Substitutions at the predicted interface between a nanobody and EPIC1, a cystatin-like protease inhibitor from Phytophthora

The target was EPIC1, a cystatin-like cysteine protease inhibitor from Phytophthora, shown here as the modelled sequence: MTFLRPILALLAATALVTTSAQVDGGYSKKEVTPEDMELLQKAQSNVSAYNSDVTSRICYLKVDSLETQVVSGENYKFHVSGCSVNSDNELGGCANQNCESSKYDIVIYSQSWTNTLEVTSITPVK
The starting nanobody, with both chains numbered sequentially as shown: QVQLVESGGGSAQPGGSLRLSCAVSGSTFTILFMGWFRQAPGKQRELVARIYSDYAFKNYADSVKGRFTISRDNGWNTVYLQSNSLKPEDSAVYYCNVILEDEDTGRVYGYWGQGTQVTVSS

Predicted complex (target, then binder):
């Protein structure tokens, strides 16, 4: 008698939790770690990892912040300061050049269990 | 007025070690990162290792991972490259690189050292 009431309440709470947990993910702020920096360098320095629609070519100077979004895998949005470059050899961290830095958002899709990394966008920011 | 002075190059036997140093002076700008590149005859200059001031990040070329270690002193005056298990294909001129930022203007400057020769042969 009393045990049936707690079971029904648990099922209802579980259903409500799962319904409210269906909020499609926006980006959440993440503290940048050395592993995040390795992910950025590995993907952004490698033109073979770029989606064919990504035409911007930059080198990055520093990462200002990072946001992540859970998908089937994870999207990493790096907010970087960087410079335009003229060659695929100059991708990744900047090596030289007197430049005026600009802000860019770099989005990288990561699926660790398949070793998938893809640069899906590089967008100038005002 | 920025000066980069490399040292520690020279000859080594296969399997030997060298420690490269690069001393940076002449600027009060913030160091964003420092690193080592190398260039063998007939080849393009390539990244060897880079150390960033942020996030304790170090980046290595695949060809040197596990053999080379980049480090710096606490004042960011000097960057080091400990080069172990040397191979003949590591023979090159090694160049120090530093990226500085003027935080007041956001202007960024890159500098290169003069290069130091590393030769690995019997």
């Amino acid at each position: 008698m009393t045990f049936l009431r707690p079971i029904l309440a648990l099922l209802a709470a579980t259903a409500l939790v799962t319904t409210s947990a269906q909020v499609d993910g926006g980006y959440s702020k993440k503290e940048v770690t050395p592993e995040d920096m390795e992910l950025l360098q590995k993907a952004q320095s490698n033109v073979s990892a770029y989606n064919s629609d990504v035409t911007s070519r930059i080198c990055y100077l520093k990462v200002d912040s990072l946001e992540t979004q859970v998908v089937s895998g994870e999207n990493y949005k790096f907010h970087v300061s960087g410079c335009s470059v003229n060659s695929d050899n100059e991708l990744g961290g900047c090596a030289n050049q007197n430049c005026e830095s600009s802000k860019y958002d770099i989005v990288i899709y990561s699926q660790s269990w398949t070793n998938t990394l893809e640069v899906t966008s590089i967008t100038p920011v005002k | 007025q920025v000066q980069l002075v490399e040292s520690g190059g020279g000859s080594a036997q296969p399997g030997g070690s060298l420690r490269l140093s690069c001393a940076v002076s002449g600027s009060t700008f913030t160091i964003l990162f420092m690193g080592w590149f190398r260039q063998a005859p007939g080849k393009q200059r390539e990244l060897v290792a880079r150390i960033y001031s942020d996030y304790a990040f170090k980046n290595y070329a695949d060809s040197v991972k596990g053999r080379f270690t980049i480090s710096r002193d606490n004042g960011w005056n000097t960057v080091y490259l400990q080069s172990n298990s040397l191979k003949p294909e590591d023979s090159a001129v090694y160049y120090c690189n530093v990226i500085l930022e003027d935080e007041d203007t956001g202007r960024v400057y890159g500098y290169w050292g003069q290069g130091t020769q590393v030769t690995v042969s019997s």
All structures and binding effects reported here are computational predictions; no experimental measurements were used.

The first mutant combined two substitutions in CDR2, Y52F and F57Y. Together they were predicted to be advantageous, and both were carried into the working design. At position 52 the aromatic ring stayed against Y60, on a strand of the target, and only the hydroxyl was removed. At position 57 the original phenylalanine lay against the target helix at M37, E38 and Q41. The new tyrosine kept M37 and E38, reached P34, and formed a hydrogen bond to E38, while its contact with Q41 was lost. Elsewhere, the binder's R50 gained a hydrogen bond to the backbone of C94. A plausible reason for the gain is that tyrosine offers the acidic E38 a polar partner without giving up the ring, but the pair was not separated.

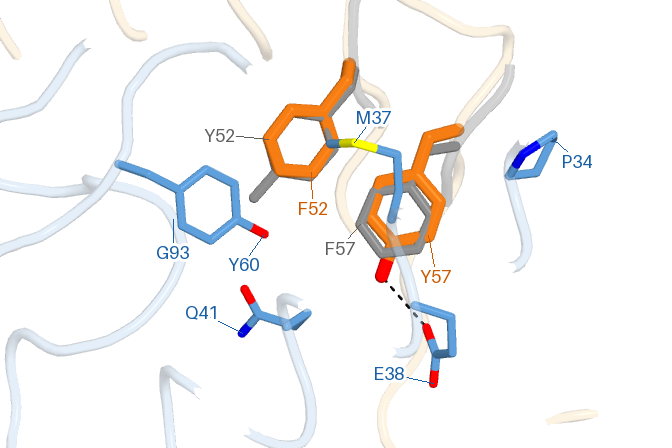
Close-up of Y52F and F57Y, with the old side chains in gray, the new ones in orange and target residues including P34, M37, E38, Q41 and Y60 in blue. The close-ups each come from a single predicted structure, whose polar contacts are dashed; only those that persist from model to model count as bonds in the text.

The second mutant carried D54S in CDR2 with V108S and G110P in CDR3. This set was also predicted to be advantageous and was retained in full. D54 had made only marginal contact with K62, and S54 made no lasting contact at all. V108 had rested on L61 and C99, with its backbone paired to that of C99. S108 kept the pairing and the contact with L61, and its side chain added hydrogen bonds to the backbone of Q97 and C99. G110 had used its backbone to bond with Q97 and N98; P110 instead lay against N96, Q97 and N98. The added polar and surface contacts along this target loop may explain the improvement, although the contribution of each substitution is unknown.

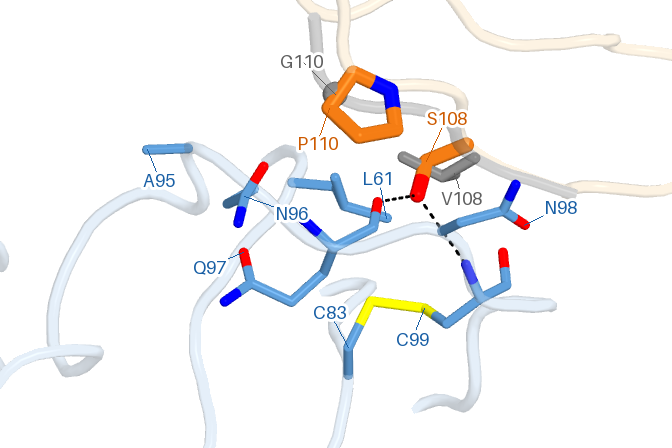
Close-up of V108S and G110P, with target residues L61, C83, A95, N96, Q97, N98 and C99 drawn.

In the next mutant, E101W replaced an acidic CDR3 residue with a large aromatic one. The substitution was predicted to be strongly damaging, so E101 was kept. In the working design, E101 formed a salt bridge with K62 on the target. W101 lay instead against V32, T33, P34 and M37, and the whole binder adopted a different pose. The likeliest reading is that the bulky indole could not be housed in the original arrangement.

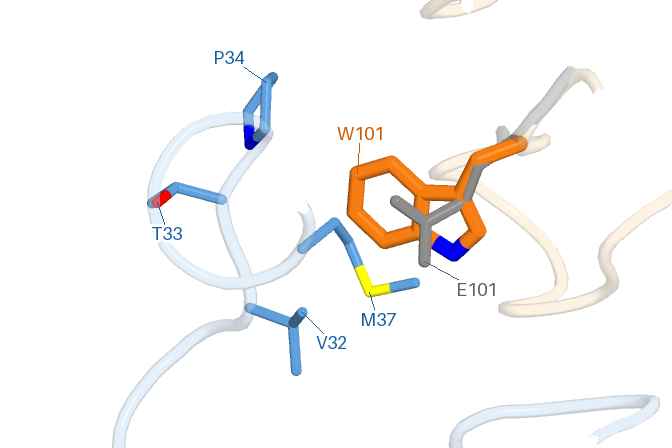
Close-up of E101W, with the old binder laid onto the new pose and target residues V32, T33, P34 and M37 drawn.

F33I exchanged an aromatic residue of CDR1 for a smaller aliphatic one. It was predicted to be advantageous and joined the working design. F33 had touched L61, G93 and C94, whereas I33 kept only L61, so the new residue itself made fewer contacts. The compensation appeared nearby in CDR2: F52 moved from M37 to G93, S54 gained a hydrogen bond to the backbone of V63, and Y55 gained one to the backbone of D64. The smaller side chain may have let CDR2 settle closer to the strand, an inference drawn from these changes.

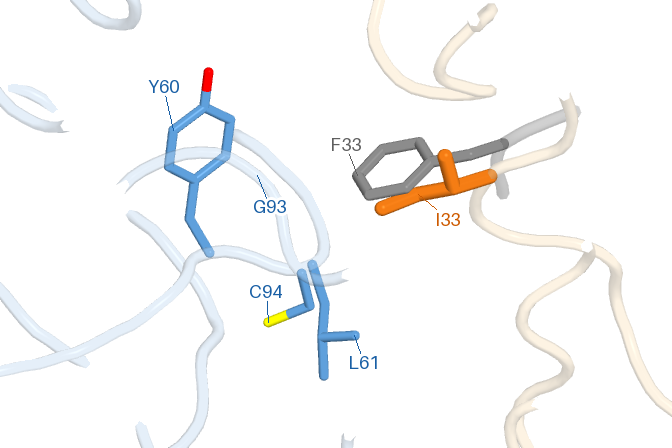
Close-up of F33I, with target residues Y60, L61, G93 and C94 drawn.

E103P placed a proline in the middle of CDR3. The substitution was predicted to be tolerated, with no meaningful change, and it was not adopted. Neither E103 nor P103 had a steady contact with the target. The neutral result is what would be expected of a side chain that plays no direct part in the interface.

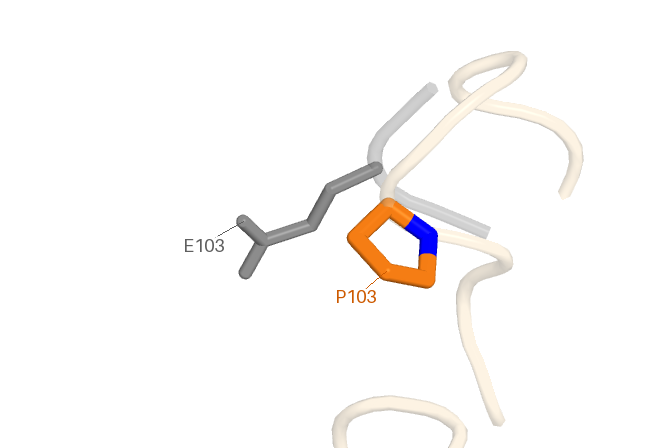
Close-up of E103P, where no target residue is close enough to be drawn.

Y109F removed a hydroxyl group near the end of CDR3. This too was predicted to be tolerated, leaving the working design as it was. Y109 had only grazed Q97 and N98, and F109 settled against N98. At the same time, I33 lost its contact with L61, and G106 lost its backbone pairing with S101. The hydroxyl therefore seems to matter little, though the contacts do not show clearly how these losses were offset.

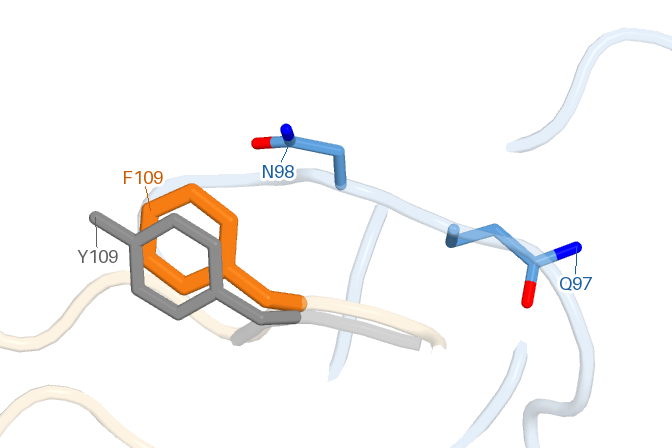
Close-up of Y109F, with target residues Q97 and N98 drawn.

The following mutant joined R50G in CDR2 to S108P and Y109I in CDR3. The combination was predicted to be strongly damaging, and none of it was kept. The model gave no dependable placement for this mutant, so its new contacts cannot be read. What stood to be lost is clearer: R50 hydrogen bonded to the backbone of G93 and lay against that residue, while S108 bonded to the backbone of Q97 and C99 and touched L61. Glycine has no side chain with which to replace the arginine's contacts, which may be part of the cause, but the three substitutions cannot be told apart.

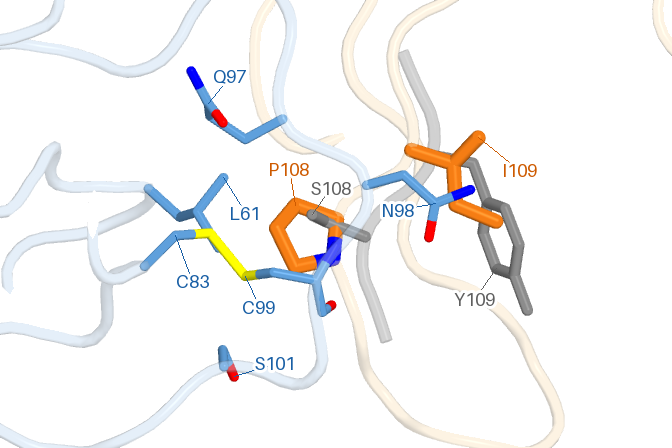
Close-up of S108P and Y109I, with the variant laid onto the earlier design's pose and target residues L61, C83, Q97, N98, C99 and S101 drawn.

Another triple mutant carried F52L and S54Q in CDR2 and T105Y in CDR3. It was predicted to be damaging, though less severely than the preceding triple, and the working design stood. F52 had lain against Y60 and G93; L52 made only slight contact with M37 and Y60. Q54 preserved the hydrogen bond to the backbone of V63 and added contact with K62, while Y105 lost the faint contact T105 had with E100. Hydrogen bonds from Y55 to D64 and from S108 to C99 disappeared, as did a salt bridge between the binder's K65 and the target's E38. Leucine lacks the aromatic ring that faced Y60, a possible contributor within an unseparated set.

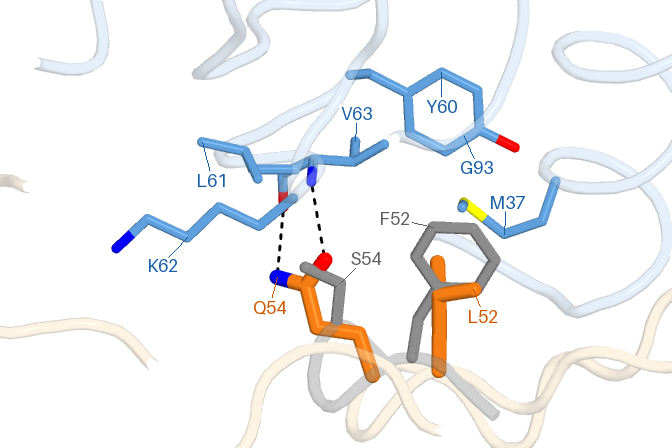
Close-up of F52L and S54Q, with target residues M37, Y60, L61, K62, V63 and G93 drawn.

E101A cut the same acidic CDR3 residue back to a methyl group. It was predicted to be tolerated, with no real change, and E101 remained. The salt bridge with K62 was gone, A101 had no steady contact of its own, and S108 lost its side-chain hydrogen bond to the backbone of C99. Since removing the charge cost so little in the prediction, the damage from E101W is better attributed to the tryptophan's size than to the missing salt bridge.

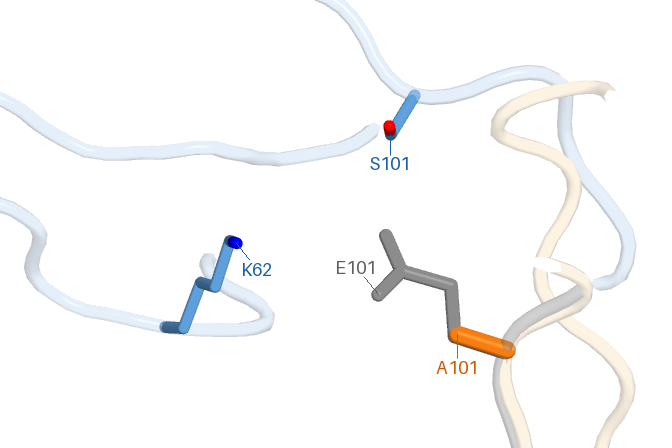
Close-up of E101A, with target residues K62 and S101 drawn.

L32F altered a single CDR1 residue that lay against L61 on the target strand. The substitution was predicted to be strongly damaging and was rejected. No reliable pose was obtained, so the position of F32 is unknown. Leucine and phenylalanine are both hydrophobic, which suggests that the larger, flat ring, not a change in polarity, was the difficulty at this site.

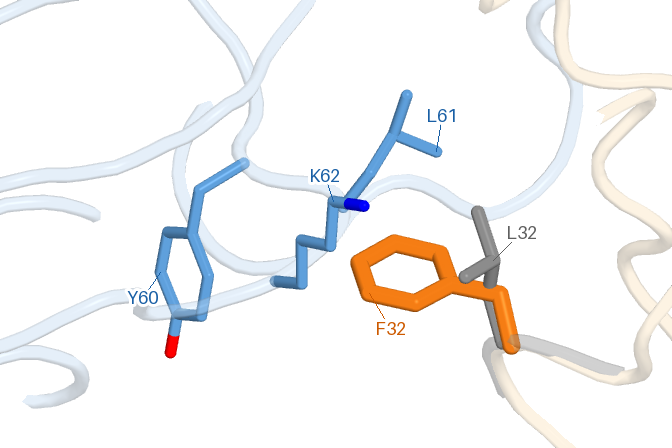
Close-up of L32F, with the variant laid onto the earlier design's pose and target residues Y60, L61 and K62 drawn.

The next mutant brought together Y57G in CDR2 and G106R and S108D in CDR3. As a group they were predicted to be strongly damaging, and the working design was unchanged. Y57 had spanned M37, E38 and Q41 on the target helix and hydrogen bonded to E38. G106 had used its backbone to bond with S101, and S108 had engaged L61, Q97 and C99. The model could not place the mutant with any certainty. Loss of the whole tyrosine side chain would remove the helix contacts, a reasonable partial explanation, but no single substitution can be blamed.

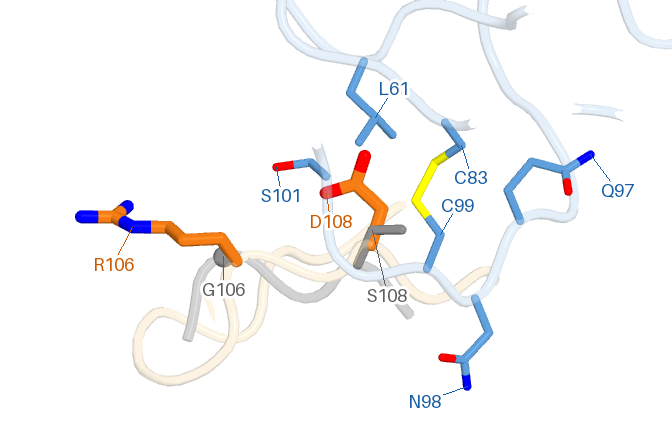
Close-up of G106R and S108D, with the variant laid onto the earlier design's pose and target residues L61, C83, Q97, N98, C99 and S101 drawn.

R107K and S108V then changed two neighbouring CDR3 residues. The pair was predicted to be tolerated, performing about as well as the working design, which was kept. R107 had hydrogen bonded to N98 and lain against C99 and E100; K107 only skimmed C99 and E100. V108 lost the serine's side-chain hydrogen bonds but contacted L61 and C99 and kept the backbone pairing with C99. Lysine preserves the positive charge near E100, and valine covers L61 with a hydrophobic surface, which may be why the pair held up.

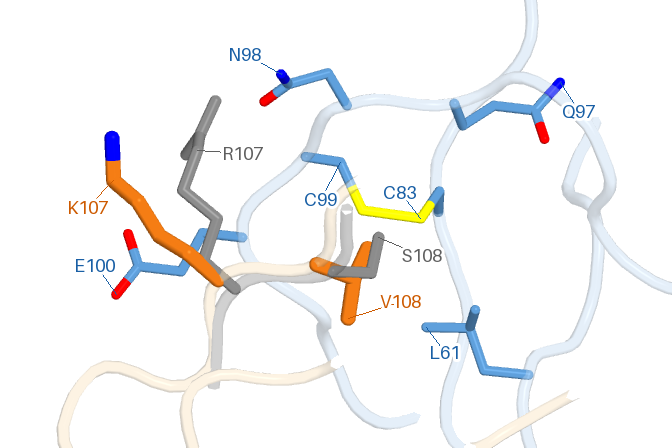
Close-up of R107K and S108V, with target residues L61, C83, Q97, N98, C99 and E100 drawn.

A further triple mutant combined L32K in CDR1, R50L in CDR2 and I99F in CDR3. It was predicted to be strongly damaging, and nothing was carried forward. L32 had lain on L61, R50 had bonded to the backbone of G93, and I99 had covered L61, C94 and A95. Again no trustworthy pose emerged. Lysine would set a charge against the hydrophobic L61, and this may have contributed, although the other two substitutions may have done as much.

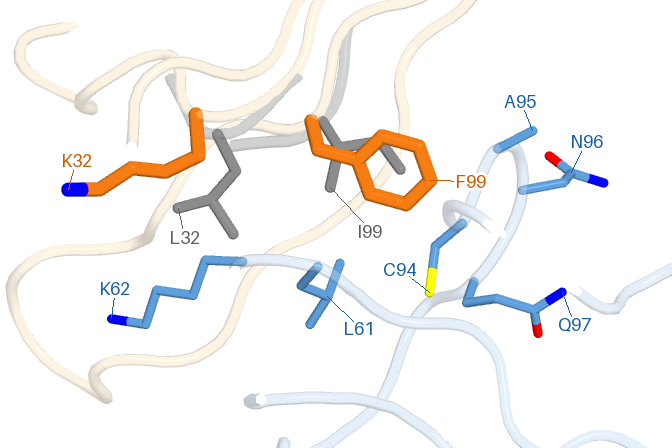
Close-up of L32K and I99F, with the variant laid onto the earlier design's pose and target residues L61, K62, C94, A95, N96 and Q97 drawn.

I33V in CDR1 was next tested with N97W and R107S in CDR3. The mutant was predicted to be strongly damaging and was set aside. The binder shifted, and none of the three new residues held a steady contact with the target. Gone were the contact of I33 with L61, the hydrogen bond from N97 to the backbone of A95, and the contacts of R107 with N98, C99 and E100. Contacts made by F37, N59 and K65 vanished too. Tryptophan is far larger than asparagine and may have forced the shift, but the mutant does not isolate it.

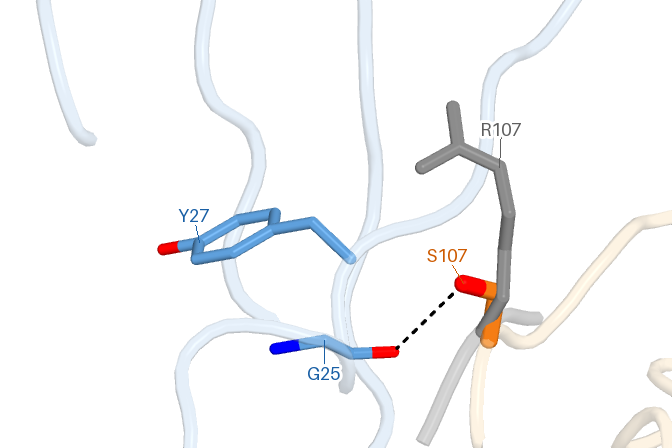
Close-up of R107S, with the old binder laid onto the new pose and target residues G25 and Y27 drawn.

Y55G in CDR2 was combined with G106Y and P110V in CDR3. This mutant was predicted to be strongly damaging, and the working design was retained. Y55 had contacted V32 and V63 and hydrogen bonded to the backbone of D64; G106 had bonded through its backbone to S101; P110 had lain along N96, Q97 and N98. The prediction gave no secure placement. Glycine at position 55 would leave V32 and V63 without their aromatic partner, one likely factor among three that were not separated.

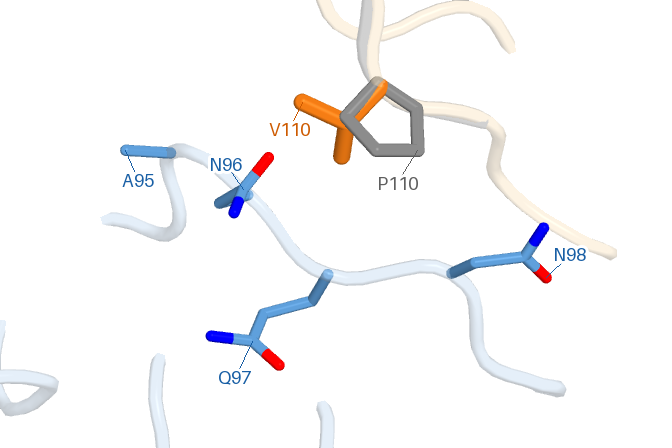
Close-up of P110V, with the variant laid onto the earlier design's pose and target residues A95, N96, Q97 and N98 drawn.

The best design overall was the one that carried Y52F, F57Y, D54S, V108S, G110P and F33I, and it was predicted to be far better than the starting nanobody, with a confidently modelled interface: QVQLVESGGGSAQPGGSLRLSCAVSGSTFTILIMGWFRQAPGKQRELVARIFSSYAYKNYADSVKGRFTISRDNGWNTVYLQSNSLKPEDSAVYYCNVILEDEDTGRSYPYWGQGTQVTVSS

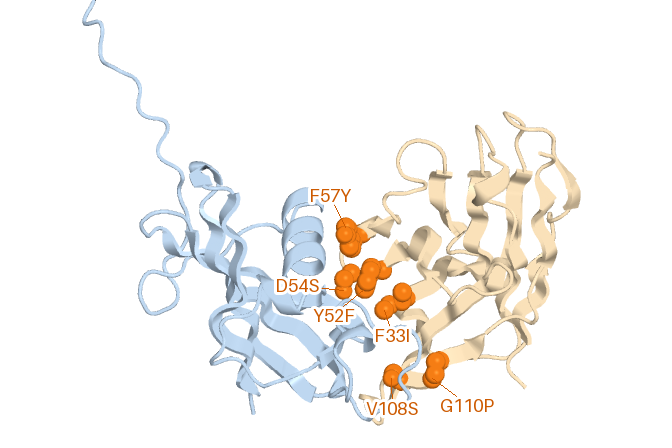
The whole final complex, with the target in pale blue, the binder in pale orange and the side chains that differ from the start shown as orange spheres.

Taken together, the predictions favor a binder that addresses three surfaces of EPIC1. Against the strand around L61, they favor compact aliphatic side chains in CDR1: leucine at 32, where phenylalanine alone was strongly damaging, and isoleucine at 33, which improved on phenylalanine. Against the helix at M37, E38 and Q41, they favor a tyrosine at 57, which joins an aromatic face to a hydrogen bond with E38. An aromatic residue at 52 suits Y60, and Y55 serves V32, V63 and D64; the evidence at these three positions comes from combined substitutions. Along the loop from G93 to S101, they favor residues that can hydrogen bond to the target backbone, notably R50 and N97, with a small residue at 108, where serine and valine both served, and proline at 110. A positive charge at 107 appears sufficient. Positions 103 and 109 accepted the single changes tried, and the salt bridge from E101 to K62 seems dispensable. The clearest thing to avoid is added aromatic bulk at 32 or 101. Stripping R50, Y55 or Y57 to glycine, or placing a charge at 32 or 108, occurred only in mutants that failed in combination, so caution there is sensible but not proven.